User: How does this 83-residue minibinder sit on its target, human Hikeshi?

Starting design: SVEELAEEIRLALEYVQRIYEYAKKLLEQGDVEKALRRLQLAYKWAKIALERAQELGLTELIEEAQELIQQIEELMEKIRESQ

Target: MFGCLVAGRLVQTAAQQVAEDKFVFDLPDYESINHVVVFMLGTIPFPEGMGGSVYFSYPDSNGMPVWQLLGFVTNGKPSAIFKISGLKSGEGSQHPFGAMNIVRTPSVAQIGISVELLDSMAQQTPVGNAAVSSVDSFTQFTQKMLDNFYNFASSFAVSQAQMTPSPSEMFIPANVVLKWYENFQRRLAQNPLFW

This is the structural model for those sequences.
Amino acid sequence: MFGCLVAGRLVQTAAQQVAEDKFVFDLPDYESINHVVVFMLGTIPFPEGMGGSVYFSYPDSNGMPVWQLLGFVTNGKPSAIFKISGLKSGEGSQHPFGAMNIVRTPSVAQIGISVELLDSMAQQTPVGNAAVSSVDSFTQFTQKMLDNFYNFASSFAVSQAQMTPSPSEMFIPANVVLKWYENFQRRLAQNPLFW
Amino acid sequence: SVEELAEEIRLALEYVQRIYEYAKKLLEQGDVEKALRRLQLAYKWAKIALERAQELGLTELIEEAQELIQQIEELMEKIRESQ
């Protein structure tokens, strides 16, 4: 049914059912999370005419849950990336002194999925620009990876005019692919989102 | 893998079972309309789970889904007869 992914964490695939039509994933250490992916695993879709409203919940200064609509997942759009970094405001919470929170207590946020009629979902408005298209993000990553590879490899190209047999052909030294792979891995290890 | 797909189907049937039990509780409380909406949701998902289990030849899950579907249908028919 549902999946939830945070970069650098294991995929969650076993949502807790908190009501007949409401499902939850826990997000421990949520203050370190910038983006979350919510998706359908694909074996069990939504019933016809239904979809999922996706919410983010974090505890306020009183420990009470604050729910914010991030966006939607449907059978027609079965995955979405949501930005949550701007939604985790706890520092500006209504602390009695208005001062900085010197002691930070670890807390667990939640991703909630409410199974609803598509017509009902159409009347809801997500907060800010929380939703990021997963297709657009994957396409952008793929395009940047291809551009990076092409630019790297082509910088090592030699004209066949610099070689004896066939001047119209271009050649790439055999180690260029390895050099590209090592460089891309190093950059990705330094910043998993450098793309 | 077939094992990961089977686990997804099993989890869905667990969700359906809980919806069914809650619908029975709603009927005991006299909340017939709420119970019927829960049963309709449970029925739709149970039918999808049966379809997926049949496509994968998962005999145990087929039997579990068929039993749940029968229970849901019987309860919905009981509601119709009492109205």

Model: All structures and binding effects here are computed, not measured. On binder helix 1, Glu8 hydrogen-bonds to the backbone of target Met1, Thr43 and Ile44, while Tyr15 rests against target Met1, Gln17 and Phe23. On helix 2, Trp45 nestles among target Met1, Phe23, Pro47 and Val115, and Arg38 forms a salt bridge with target Glu20.

User: Is a candidate with glutamate 7 to leucine and tyrosine 22 to arginine going to bind worse?

Model: No, it is predicted to bind about equally. Binder position 7 has no steady contact either way. Tyr22 leans on target Glu20, which arginine only grazes despite its opposite charge. The starting design remains the parent, the design that receives the next substitutions.

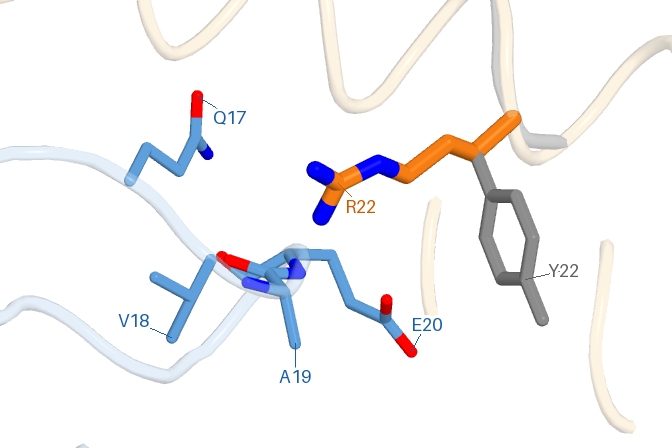
Tyrosine 22 to arginine near target Gln17 to Glu20, with the old binder overlaid on the new pose (old side chain gray, new orange, target blue). In every panel, a dashed line is a polar contact in that particular model; the text counts only contacts that most of the models share.

User: With glutamate 8 to tyrosine and tyrosine 15 to threonine, would the binder hold more firmly?

Model: No, far less firmly in the prediction, with no reliable placement on the target. Tyrosine probably cannot reproduce the hydrogen bonds of Glu8, and threonine covers less surface than the Tyr15 ring. Either could be responsible, and neither is kept.

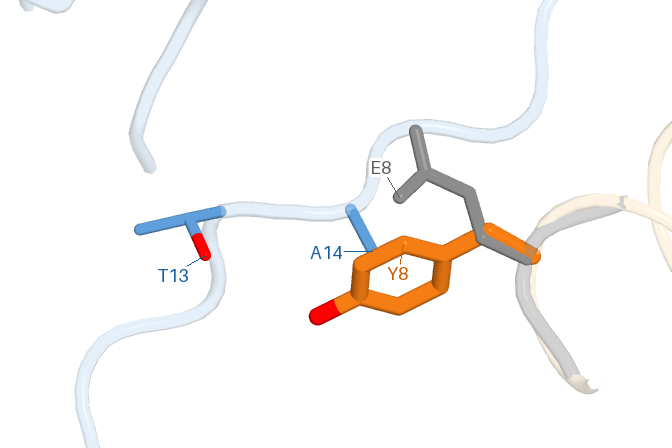
Glutamate 8 to tyrosine with target Thr13 and Ala14, the old binder overlaid on the new pose.

User: True or false: isoleucine 19 to methionine with tyrosine 22 to arginine strengthens binding.

Model: False; predicted binding is essentially unchanged. Methionine meets target Glu20 as isoleucine does, Arg22 lies against target Ala19, and binder Trp45 loses its hydrogen bond to the backbone of target Pro45. The parent stays.

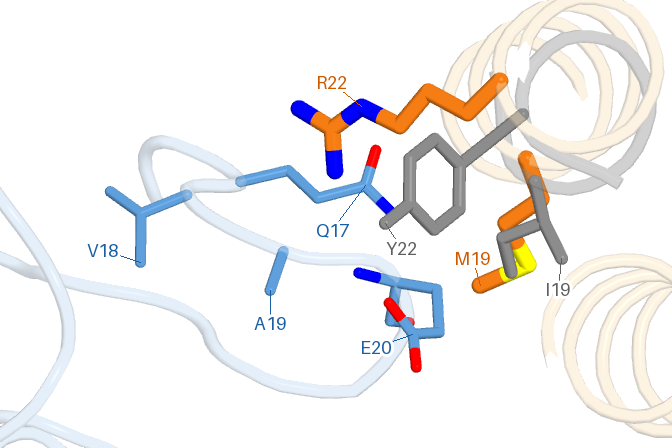
Isoleucine 19 to methionine and tyrosine 22 to arginine, with target Gln17 to Glu20.

User: Does glutamate 8 to methionine with lysine 44 to phenylalanine reduce binding?

Model: Yes, it sharply reduces computed binding, leaving no dependable pose. Methionine lacks the carboxylate that grips the target backbone, a plausible cause, though replacing binder Lys44 beside target Pro47 may also matter. Both are dropped.

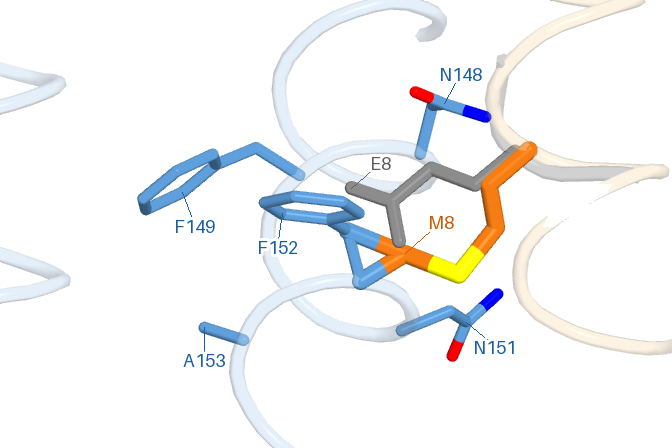
Glutamate 8 to methionine with target Asn148, Phe149 and Phe152, the old binder overlaid on the new pose.

User: Would you expect leucine 11 to arginine, valine 16 to alanine, tyrosine 22 to arginine and arginine 38 to alanine together to loosen the hold?

Model: No, they are predicted to tighten it greatly, and this becomes the parent. Arg11 keeps leucine's contact with target Ala14, position 16 stays off the interface, Arg22 brushes target Glu20, and Ala38 gives up the salt bridge. Binder Trp45 gains target Ile44 but loses target Phe23 and its hydrogen bond, while binder Ile48 gains target Pro47. Helix 2 may be settling differently, but the contacts don't clearly explain the gain, and no single substitution can be credited.

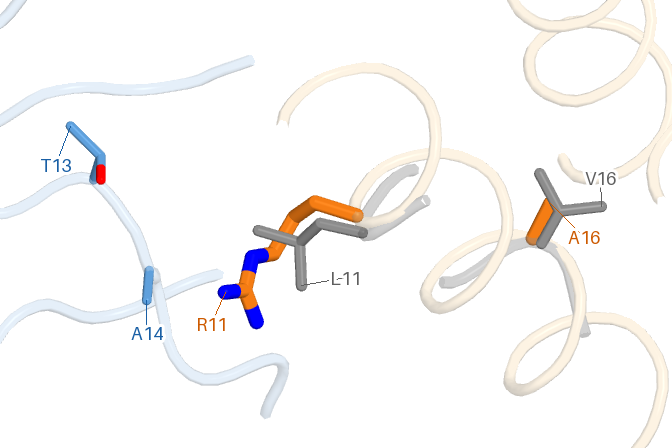
Leucine 11 to arginine and valine 16 to alanine, with target Thr13 and Ala14.

User: What's the binding outcome of arginine 18 to tyrosine?

Model: No meaningful shift is predicted. The ring keeps contact with target Gln17 and adds target Ala19, while binder Glu8 trades packing against target Ile44 for a hydrogen bond to the backbone of target Gly42. Touching more surface need not help, and the parent stands.

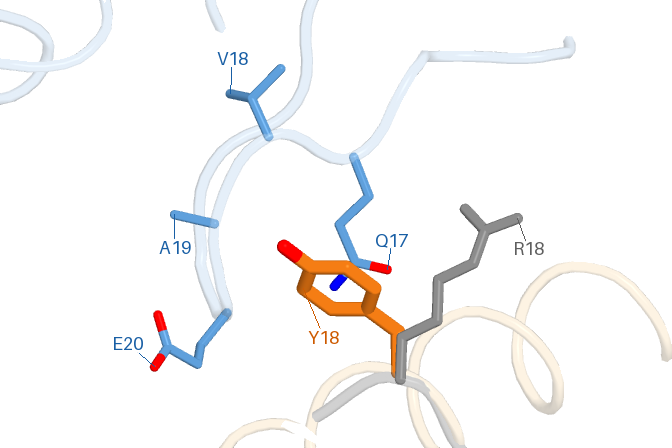
Arginine 18 to tyrosine, with target Gln17 to Glu20.

User: Is the glutamate 4 to leucine candidate going to bind worse?

Model: No, it is predicted to bind better, and it becomes the parent. Neither side chain touches the target steadily, so the contacts offer no explanation.

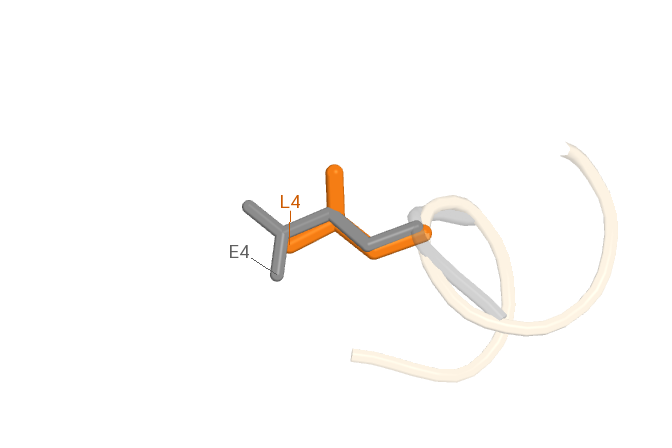
Glutamate 4 to leucine, with no target residue close enough to draw.

User: With leucine 4 to glutamate, alanine 16 to valine and isoleucine 19 to histidine, would the binder hold more firmly?

Model: No, the modelled hold is far weaker, and the placement becomes uncertain. Binder positions 4 and 16 lack steady contacts in the parent, whereas Ile19 lies against target Glu20. A polar ring may fit there poorly, but this candidate doesn't isolate it. The parent is retained.

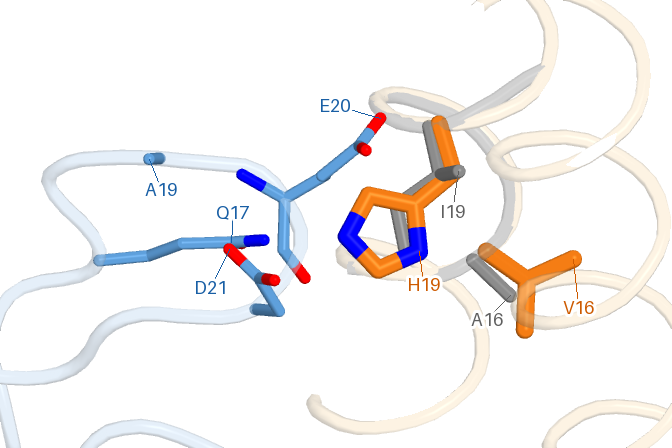
Isoleucine 19 to histidine and alanine 16 to valine with target Gln17, Ala19, Glu20 and Asp21, the old binder overlaid on the new pose.

User: True or false: leucine 4 to glutamate, alanine 16 to valine and leucine 41 to glutamine strengthen binding.

Model: False; predicted binding gets much weaker, and no trustworthy pose emerges. The parent's Leu41 sits against target Asp21 and Met50, and polar glutamine may suit the greasy methionine less well, though the other substitutions could contribute. None carries forward.

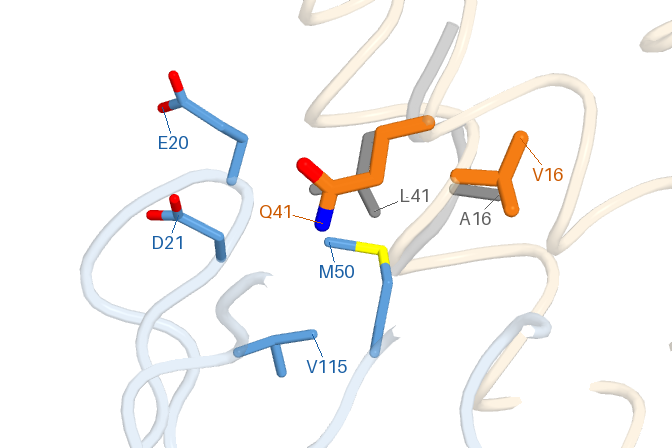
Leucine 41 to glutamine and alanine 16 to valine, with target Glu20, Asp21, Met50 and Val115.

User: Does leucine 5 to glutamine with lysine 44 to tryptophan reduce binding?

Model: No, computed binding holds. Gln5 rests on target Thr43, which leucine only skims, and Trp44 adds target Glu48 to the existing Pro47 contact. However, binder Glu8 loses its hydrogen bonds to target Met1 and Ile44, perhaps cancelling those gains. The parent stays.

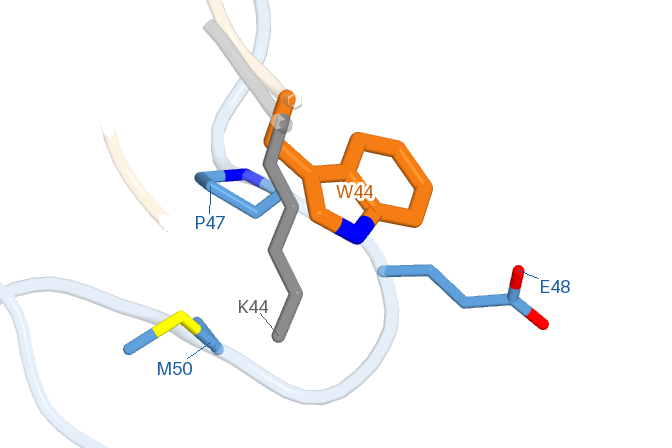
Lysine 44 to tryptophan, with target Pro47, Glu48 and Met50.

User: Would you expect glutamate 8 to tryptophan with alanine 49 to phenylalanine to loosen the hold?

Model: Yes, the predicted hold loosens greatly, with no convincing pose. Tryptophan cannot accept hydrogen bonds as Glu8 does, and phenylalanine might crowd target Ile44, which binder Ala49 just reaches. Both are discarded.

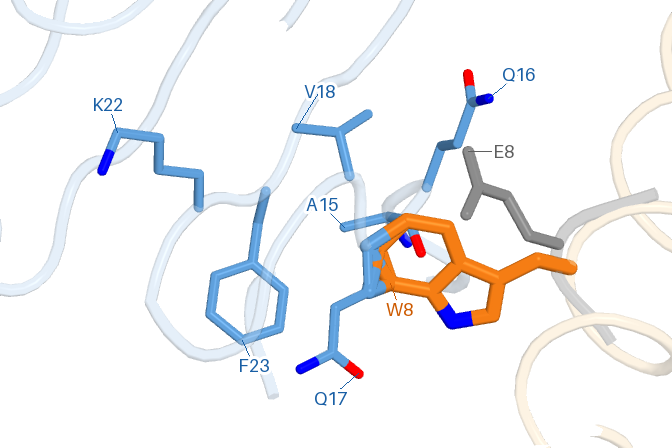
Glutamate 8 to tryptophan with target Ala15 to Val18, Lys22 and Phe23, the old binder overlaid on the new pose.

User: What's the binding outcome of leucine 4 to glutamate, glutamate 7 to tyrosine and alanine 16 to valine?

Model: A slight predicted improvement, making this the parent. Tyr7 lightly touches target Thr13 and Ala14, where glutamate has no steady contact, and positions 4 and 16 stay off the target. Binder Trp45 regains its hydrogen bond to target Pro45, while binder Ile48 loses target Pro47. Since Glu4 and Val16 are tolerated here, His19 and Gln41 look the likelier causes of the earlier losses, unless Tyr7 is compensating.

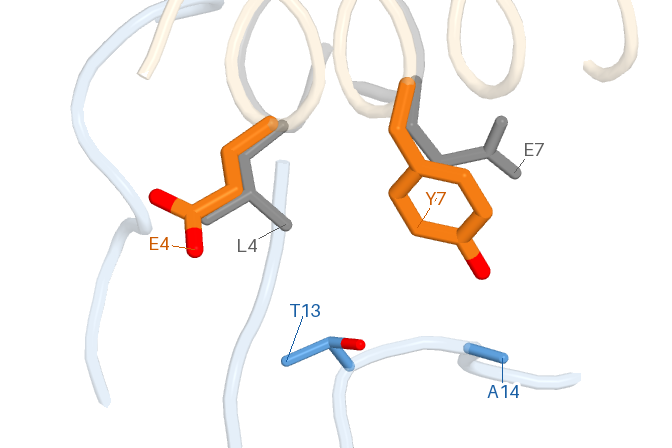
Glutamate 7 to tyrosine and leucine 4 to glutamate, with target Thr13 and Ala14.

User: Is a candidate with glutamate 8 to leucine and tryptophan 45 to phenylalanine going to bind worse?

Model: Yes, far worse by prediction. Leu8 still touches target Leu41 and Thr43 but makes none of glutamate's hydrogen bonds. The smaller Phe45 meets target Met1, Ile44 and Pro47, losing target Phe23, Val115 and the bond to Pro45. New contacts between the binder's amino end and target Ser155 and Phe156 apparently cannot compensate, so the parent stands.

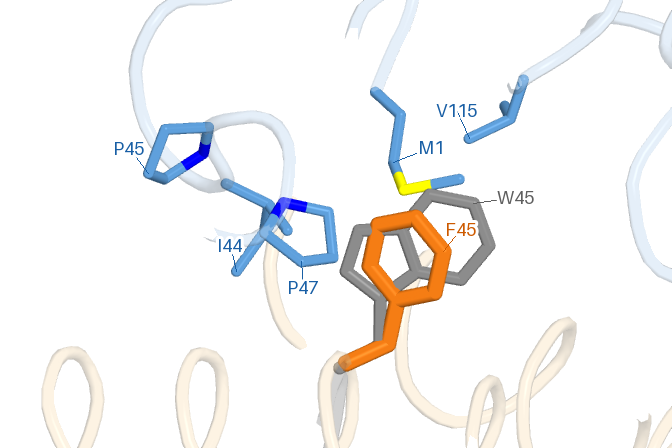
Tryptophan 45 to phenylalanine with target Met1, Ile44, Pro45, Pro47 and Val115, the old binder overlaid on the new pose.

User: With alanine 38 to valine and tryptophan 45 to valine, would the binder hold more firmly?

Model: No, it is expected to hold far less firmly, and its position is unresolved. Valine has neither the reach nor the ring NH of Trp45, so it probably leaves the target's hydrophobic patch unfilled. Enlarging binder Ala38 against target Glu20 may also hurt. Neither is kept.

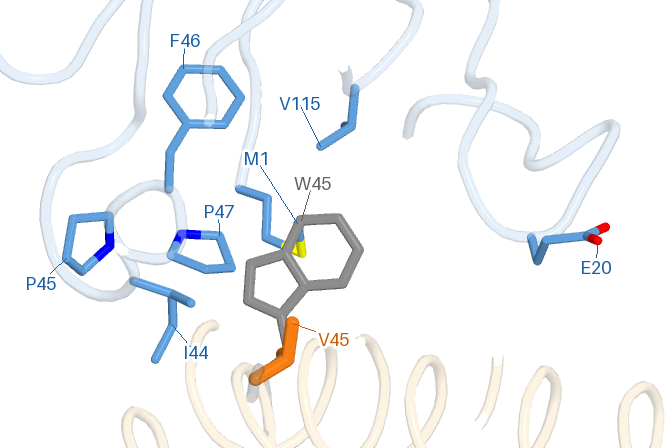
Tryptophan 45 to valine, with target Met1, Glu20, Ile44 to Pro47 and Val115.

User: Which design is best overall, and what does this target want?

Model: The best is the current parent: SVEELAYEIRRALEYVQRIYERAKKLLEQGDVEKALRALQLAYKWAKIALERAQELGLTELIEEAQELIQQIEELMEKIRESQ

It carries glutamate 7 to tyrosine, leucine 11 to arginine, tyrosine 22 to arginine and arginine 38 to alanine. It is predicted to bind far better than the start, with a confidently modelled interface.

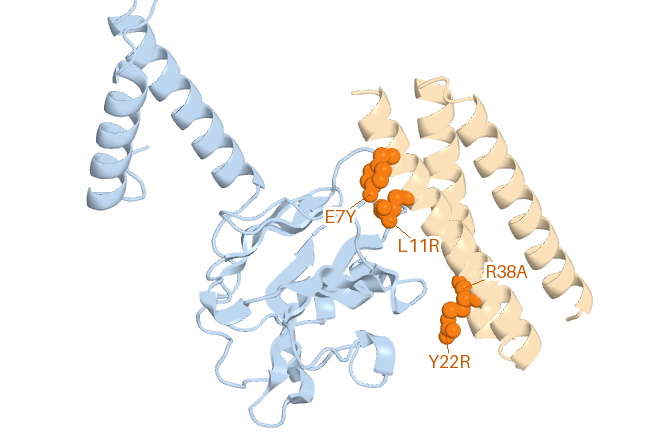
The final complex, target pale blue and binder pale orange, with side chains that differ from the start as orange spheres.

The predictions favor glutamate at binder position 8, bonding to the backbone of target Met1, Thr43 and Ile44, and tryptophan at 45, covering target Met1, Phe23, Pro47 and Val115 while bonding to Pro45. Around these, they favor keeping the binder's aromatic Tyr15, a nonpolar isoleucine or methionine at 19, and Leu41 against target Met50. Binder Arg11, Arg22 and Ala38 are favored as a group, with Arg22 supplying the salt bridge to target Glu20 in the final model.

Aromatic rings at binder positions 18 and 44 bring no evident benefit. The predictions argue against removing the carboxylate at 8, shrinking 15 or 45, or making 19 or 41 polar, though each warning is inferred from candidates with several substitutions.